# Designing a nanobody against a death-on-curing family toxin

Let's begin with a glutamate on a helix, which three side chains of the starting nanobody met with hydrogen bonds or a salt bridge. It belongs to our target, a bacterial death-on-curing family toxin from a type II toxin-antitoxin system. Every structure and outcome here was computed rather than measured.

The target: MTSWRWLSEKFILAVHDEHIAVHGGSEGIRDPGLLSSALARPQNLLAYSSPNIFDLAAAYAFGIIRNHPFVDGNKRTSFLAAYVFLDVNEWELIAPETEE

The starting nanobody: QVQLQESGGGLVQAGDSLRLSCTTSGSTSDIAAMGWFRQAPGEEREFGASIIGRRLKFYADSVKGRFTISRDNAKNTVYLQMNSLKAEDTAVYYCAARDASRSGGRFGYAYWGQGTQVTVSS

The two are predicted to dock like this:
């Protein structure tokens, strides 16, 4: 049984804040409830279907893009959320695959 | 509390390479990003590079293509590989950590090391 490493709200906020700090734009959360709802989508998807890792990553991206929870950087943050989900769940095992 | 310790600074010639290390200790579970900043004499501290997770990396334009940030989670260490160093890279280099909370700190980074001097002579 695969146990996914889910992205917390605090972590997504840090990703958003880093993007804004590096690339500019207006800070802030437009709607915290819409952020929470967006971040629940991947786990809801898992509860009623058999998603693969890419389906779950896409669910993060889709949730943020549709719900538009930030003042700025929603499109970029949606992409970054998907990317980081893949990173923390897939690539940390690449180098020592044969150790198992 | 998170403690950060930089190492690897020194005096090098233009064109040389140098690798900085930053070891983290303490309560690291809420650290969302690690970054390298630098401050040249008489200038403002500026962003150099940062990493979120294992591979999401951000670079200032002035170092893009020459510097590489990387992370070894087993060693709680973040590296900055600095290639093709220029005199303009002379600065104190600071390791910093962004707390997953959105609270305070310079550039949004709550934890800072003491810095390590990098001097590039021409």
């Amino acid at each position: 049984m695969t146990s996914w490493r889910w992205l917390s709200e605090k972590f997504i906020l840090a990703v958003h804040d880093e993007h804004i700090a590096v690339h500019g734009g207006s800070e802030g959360i437009r709607d915290p409830g819409l952020l929470s709802s967006a971040l629940a989508r991947p786990q809801n998807l898992l509860a009623y279907s058999s998603p693969n890792i890419f389906d779950l990553a896409a669910a993060y991206a889709f949730g943020i893009i549709r719900n538009h929870p930030f003042v700025d950087g929603n499109k970029r943050t949606s992409f970054l959320a998907a990317y980081v989900f893949l990173d923390v769940n897939e690539w940390e095992l690449i180098a020592p695959e044969t150790e198992e | 509390q998170v403690q950060l310790q930089e190492s690897g600074g020194g005096l090098v010639q233009a064109g040389d390479s140098l690798r900085l290390s930053c070891t983290t200790s303490g309560s690291t579970s809420d650290i969302a990003a690690m970054g390298w900043f630098r401050q040249a004499p008489g200038e403002e501290r500026e962003f150099g590079a940062s990493i979120i997770g294992r591979r999401l990396k951000f670079y200032a334009d002035s170092v893009k293509g020459r510097f590489t940030i990387s992370r070894d989670n087993a060693k709680n260490t973040v590296y900055l590989q600095m290639n093709s160093l220029k005199a303009e890279d002379t600065a104190v280099y600071y390791c910093a950590a962004r707390d997953a909370s959105r609270s305070g700190g310079r550039f949004g980074y709550a934890y800072w090391g003491q810095g390590t001097q990098v001097t590039v002579s021409s």

Numbering runs sequentially along each chain, with no antibody scheme. That glutamate was target Glu18, and its binder partners were Ser50 in CDR2 and Arg98 and Tyr109 in CDR3. Elsewhere, CDR2 covered target Val15, Leu80, Tyr83 and Val84, and paired arginines with target Asp87 and Glu92. Each binder variant was compared with the parent sequence, meaning the best design up to that point.

1. With Asp30 to Asn in CDR1, predicted binding held. Neither side chain kept in contact with the target, so the lost charge apparently mattered little. The parent sequence stayed.

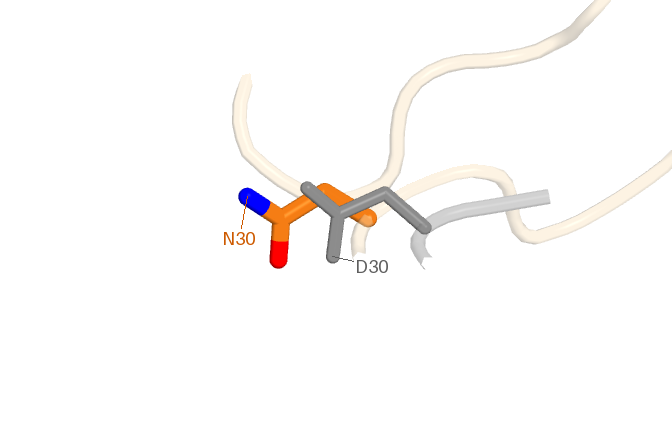
Asp30 to Asn, with the old side chain gray and the new one orange; target residues, blue in the close-ups, were too distant to draw here. Each close-up shows one of several predicted models, with close polar atoms joined by dashes; the text follows the consensus of the predictions, so the two can differ.

2. Next came Ala100 to Val in CDR3, and predicted binding went upward. Alanine had only grazed target Lys10 and Phe11, whereas valine rested against Lys10, probably helped by its extra methyl groups. Binder Arg54 also gained a salt bridge to target Asp87. Val100 was carried forward.

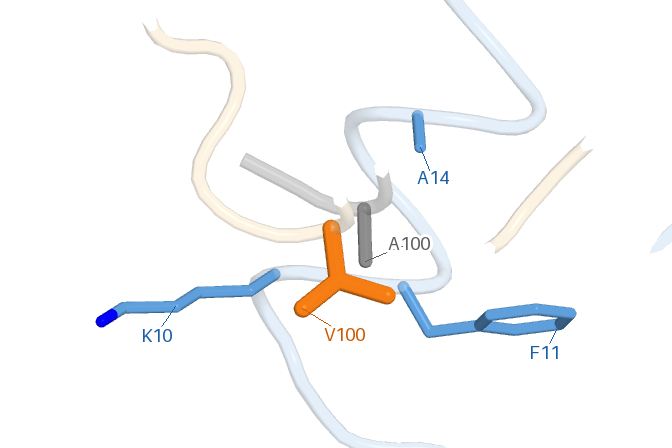
Ala100 to Val, beside target Lys10, Phe11 and Ala14.

3. Compared with the parent sequence, the variant carrying Arg98 to Leu, Val100 to Tyr and Ser101 to Tyr showed a large loss of predicted affinity. It could not be placed reliably on the target. Leucine cannot replace Arg98's salt bridge to target Glu18, a plausible cause, although two bulky rings entered CDR3 at the same time.

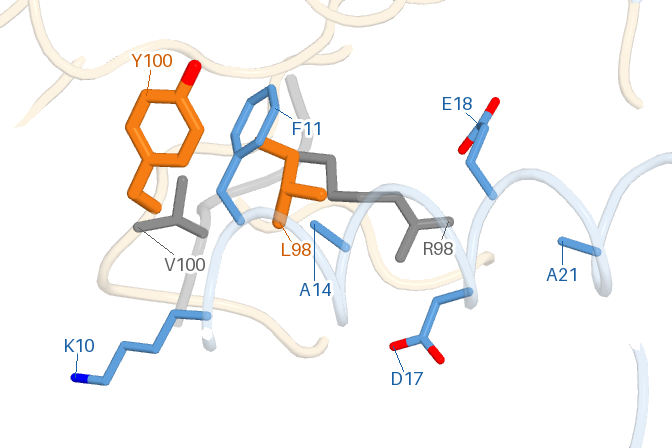
Val100 to Tyr and Arg98 to Leu, laid onto the earlier pose near target Lys10, Asp17 and Glu18.

4. Arg102 to Lys in CDR3 was predicted to be level with the parent sequence and was not kept. Arginine had lain against target Leu13 and formed a salt bridge with target Asp17, while lysine made no lasting contact. That bridge seemed dispensable.

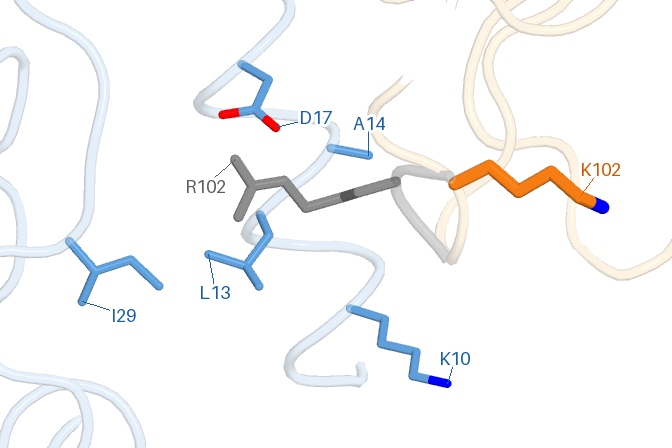
Arg102 to Lys, near target Leu13, Ala14 and Asp17.

5. With Ser101 to Phe in CDR3, predicted binding worsened. Serine had no regular partner, and the ring merely brushed target Lys10, while binder Arg55 and Arg102 lost packing against target Glu97 and Asp17, respectively. The ring perhaps disturbed more than it buried.

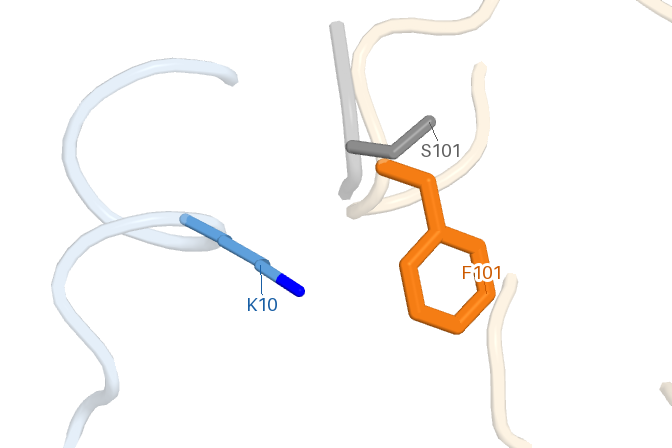
Ser101 to Phe, beside target Lys10.

6. For Arg98 to Tyr, the predicted direction was steeply downward. Arginine had lain along target Ala14 and Asp17 and paired with Glu18; with tyrosine, no dependable binding geometry emerged. This single mutation suggested that the acidic patch needed a long, positively charged side chain.

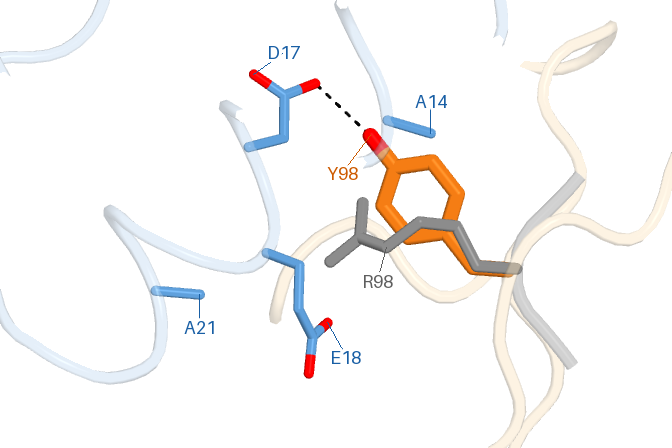
Arg98 to Tyr, with target Ala14, Asp17, Glu18 and Ala21.

7. Relative to the parent sequence, Leu56 to Ile with Phe58 to Tyr, both in CDR2, brought a gain in predicted affinity. Ile56 kept contact with target Leu80 but not Tyr83, and Tyr58 kept target Glu18, Val22 and His23 but not Glu100. Binder Ala32 and Ala33 newly met target Ala14 and Glu18, so the overall fit may have improved. Neither mutation could be credited alone, and both were carried forward.

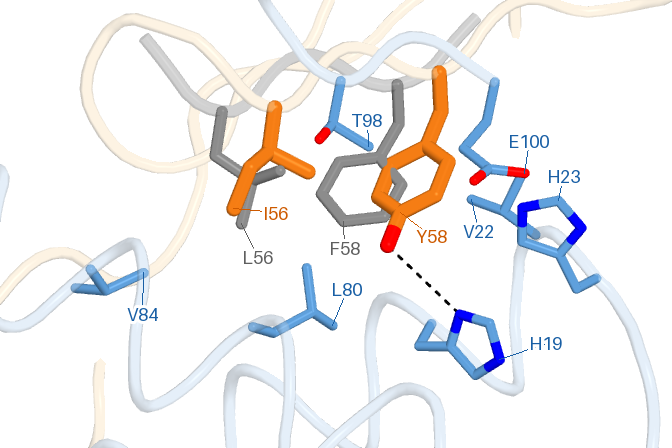
Phe58 to Tyr and Leu56 to Ile, near target His19, Val22, His23 and Leu80.

8. Ser103 to Gly in CDR3 came out even with the parent sequence in predicted binding and was set aside. Neither residue engaged the target, so there was probably little to lose.

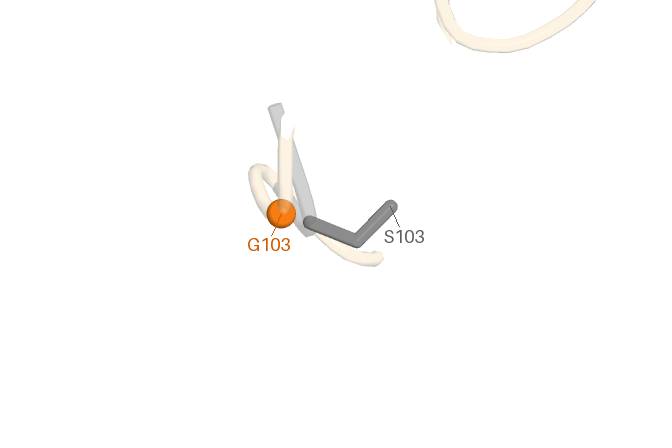
Ser103 to Gly, with no target residue near enough to draw.

9. With Ile52 to Leu in CDR2, modelled binding weakened. Isoleucine had touched target Val15 and Glu18, but leucine kept only Glu18. The two are the same size, so moving the branch point probably cost a useful hydrophobic contact.

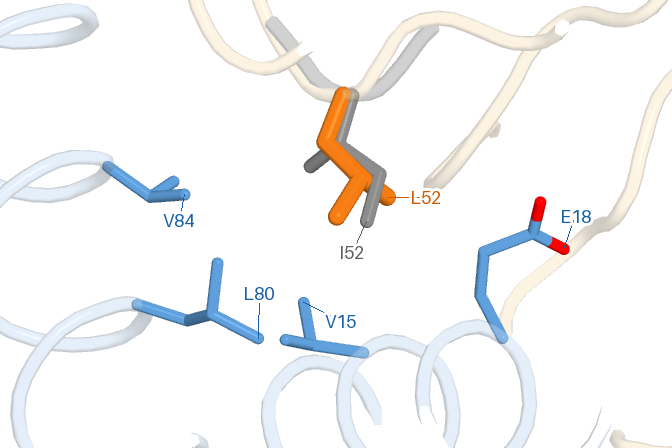
Ile52 to Leu, among target Val15, Glu18, Leu80 and Val84.

10. Lys57 to Thr, Tyr58 to Phe and Arg102 to Ile together moved predicted binding in neither direction. Position 57 remained without a partner, Phe58 lost target Glu18, and Ile102 gave up target Leu13, Ala14 and Asp17. The binder shifted, and new polar bonds from its Ser29 and Asp30 to target Arg5 may have compensated. The parent sequence stayed.

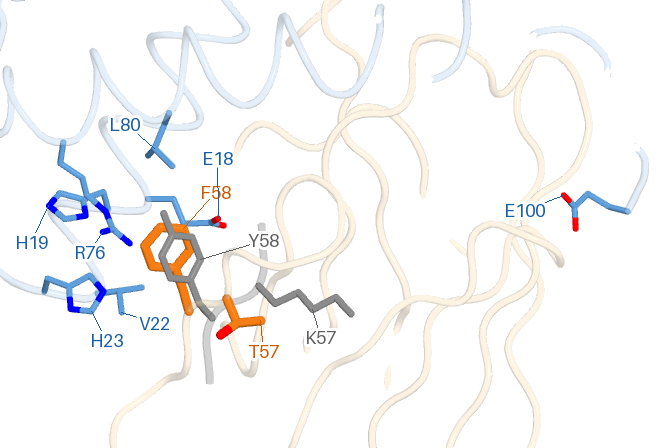
Tyr58 to Phe and Lys57 to Thr, near target Glu18, Val22 and His23.

11. Against the parent sequence, the variant with Ile56 to Thr, Val100 to Met and Arg102 to Leu lost a great deal of predicted affinity. Thr56 still met target Leu80, and in a shifted pose Met100 reached target Leu7, Phe11 and Val88. Position 102 lost its salt bridge, but that had been tolerated before, so the contacts did not readily explain the drop.

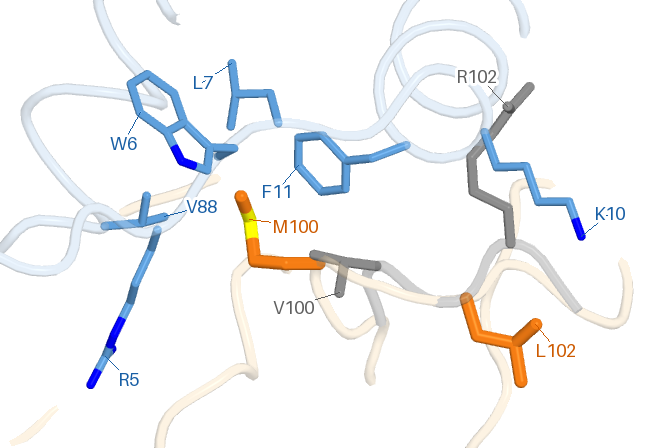
Val100 to Met and Arg102 to Leu, with the old binder laid onto the new pose near target Leu7, Lys10, Phe11 and Val88.

12. Ile31 to Tyr, Val100 to Leu and Tyr109 to Asn placed predicted binding far below the parent sequence. No trustworthy pose was found. Ile31 had only skimmed target Phe11 and Val100 had rested on target Lys10 and Phe11, while Tyr109 had hydrogen-bonded to target Glu18. Losing that bond was a reasonable suspect, though it was not tested alone.

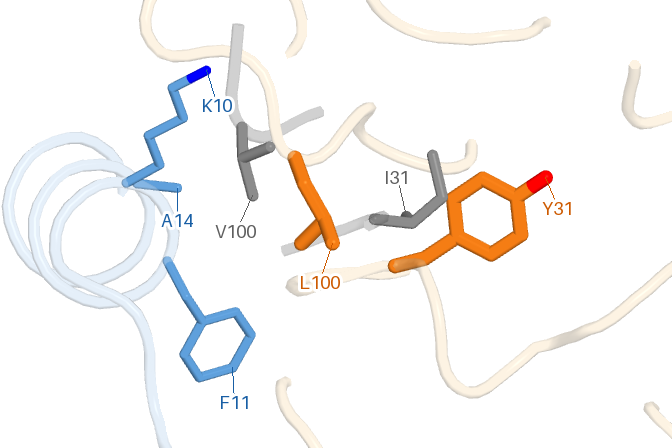
Val100 to Leu and Ile31 to Tyr, beside target Lys10, Phe11 and Ala14.

13. With Ser50 to Glu, Ile52 to Tyr and Arg102 to Val, predicted binding stayed about the same. Glu50 replaced a hydrogen bond to target Glu18 with a nearby like charge, and Val102 lost the bridge to target Asp17. But the pose shifted, and Tyr52 spread across target Val15, Leu80, Tyr83 and Val84, possibly offsetting the repulsion. None was kept.

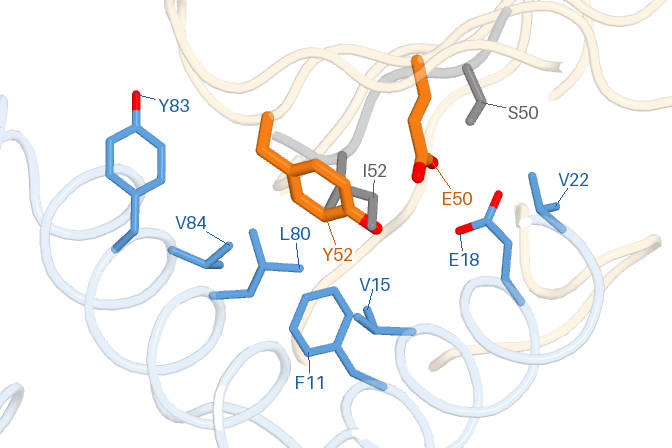
Ile52 to Tyr and Ser50 to Glu, among target Val15, Glu18, Leu80, Tyr83 and Val84.

14. For Ser29 to Phe in CDR1, predicted binding showed no real movement. Serine had made no stable contact, and the ring only grazed target Arg5, apparently too lightly to matter. The parent sequence stayed.

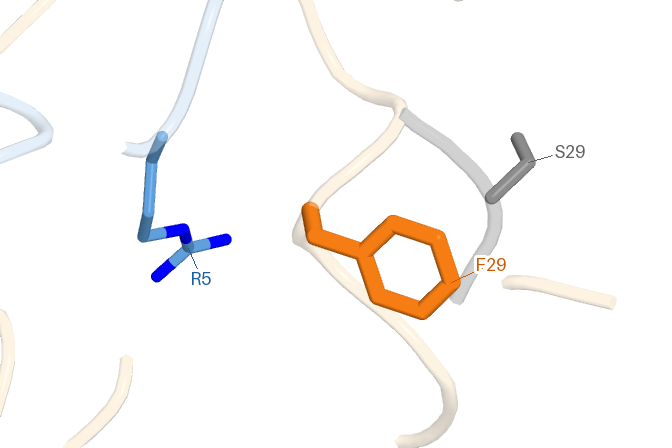
Ser29 to Phe near target Arg5, with the old binder laid onto the new pose.

15. Compared with the parent sequence, the combination of Ser29 to Phe, Asp30 to Asn and Ser103 to Gly gained predicted affinity. All three positions had lacked steady partners. Now Phe29 lay against target Arg5, Asn30 brushed target Arg5 and Val88, and Gly103 brushed target Lys10. The binder shifted, bringing its Ile52 onto target Leu80 and its Ile56 onto target Phe79. Each mutation had been neutral alone, so they may have favored this pose jointly. All three were carried forward.

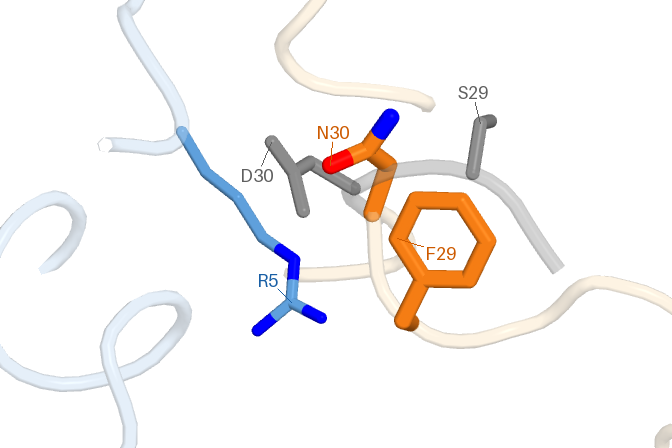
Ser29 to Phe and Asp30 to Asn near target Arg5, with the old binder laid onto the new pose.

16. Phe29 to Leu, Arg102 to Ser and Tyr109 to His put predicted binding below the parent sequence. Leu29 still met target Arg5, and position 102 kept its glancing contacts. His109, however, lost both the hydrogen bond and the packing against target Glu18, making its shorter reach the likeliest explanation.

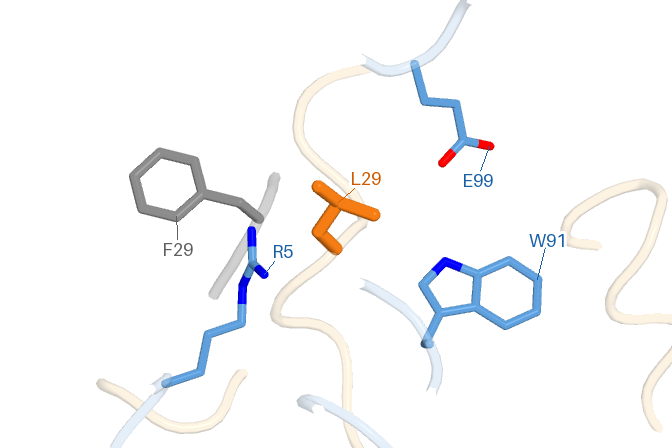
Phe29 to Leu, near target Arg5, Trp91 and Glu99.

17. With Ser50 to Arg, Asp99 to Gly and Tyr109 to Pro, predicted binding worsened sharply. The variant had no reliable pose. Asp99 had scarcely touched target Phe11, but Ser50 and Tyr109 had both hydrogen-bonded to target Glu18. Replacing them probably hurt, and glycine and proline may also have reshaped CDR3.

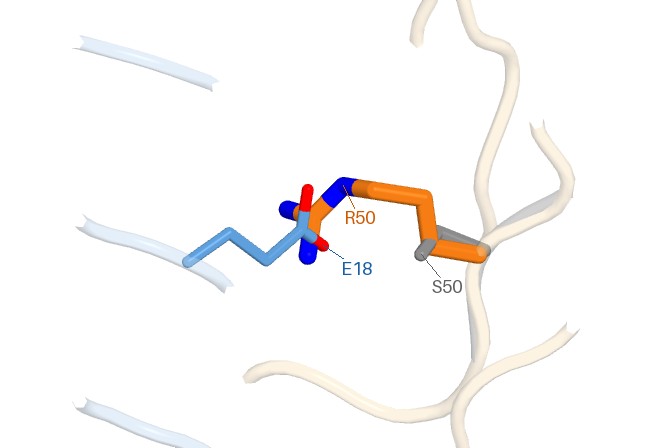
Ser50 to Arg, laid onto the earlier pose beside target Glu18.

18. For Ala32 to Val in CDR1, predicted binding went downward. Valine kept alanine's contact with target Phe11 and added target Val84, but binder Ile52 came off target Leu80. The added bulk may have propped the surfaces apart.

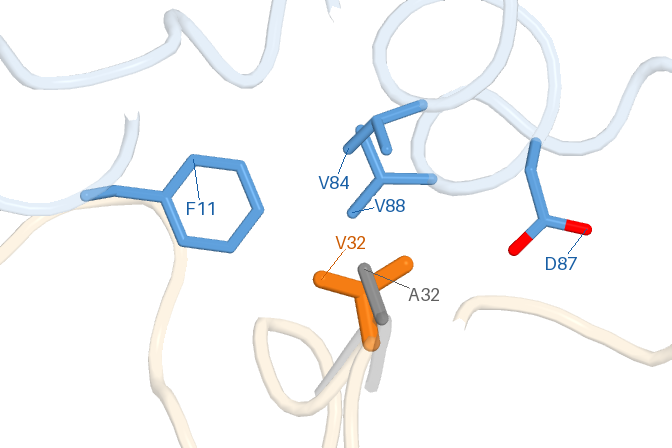
Ala32 to Val, among target Phe11, Val84, Asp87 and Val88.

So the best design was variant 15, predicted to bind far better than the start, with a confidently modelled interface. It carried Ser29 to Phe, Asp30 to Asn, Leu56 to Ile, Phe58 to Tyr, Ala100 to Val and Ser103 to Gly.

Its sequence: QVQLQESGGGLVQAGDSLRLSCTTSGSTFNIAAMGWFRQAPGEEREFGASIIGRRIKYYADSVKGRFTISRDNAKNTVYLQMNSLKAEDTAVYYCAARDVSRGGGRFGYAYWGQGTQVTVSS

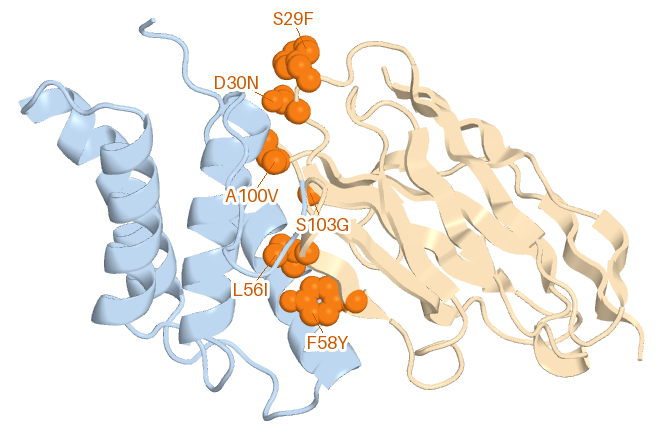
The final complex, with the target pale blue, the binder pale orange and the side chains changed from the start as orange spheres.

What, then, did this target want? Above all, the predictions favored surrounding target Glu18 with a positive charge from binder Arg98 and hydroxyls from Tyr109 and Ser50. The evidence was strongest for Arg98 and weakest for Ser50.

Around that center, they favored branched hydrophobic side chains: Val100 against target Leu7, Phe11 and Val88, and Ile52 and Ile56 over target Leu80 and Tyr83. The favored design also used aromatic rings, with Phe29 on target Arg5 and Tyr58 hydrogen-bonded to target His19 and Arg76. Positive charges completed it, with Arg54 and Arg55 meeting target Glu92 and framework Lys75 meeting target Asp87.

Binder position 102 tolerated several side chains. The predictions argued against replacing Arg98, against combinations that removed Tyr109, against leucine at 52, and against extra bulk at 32 or 101.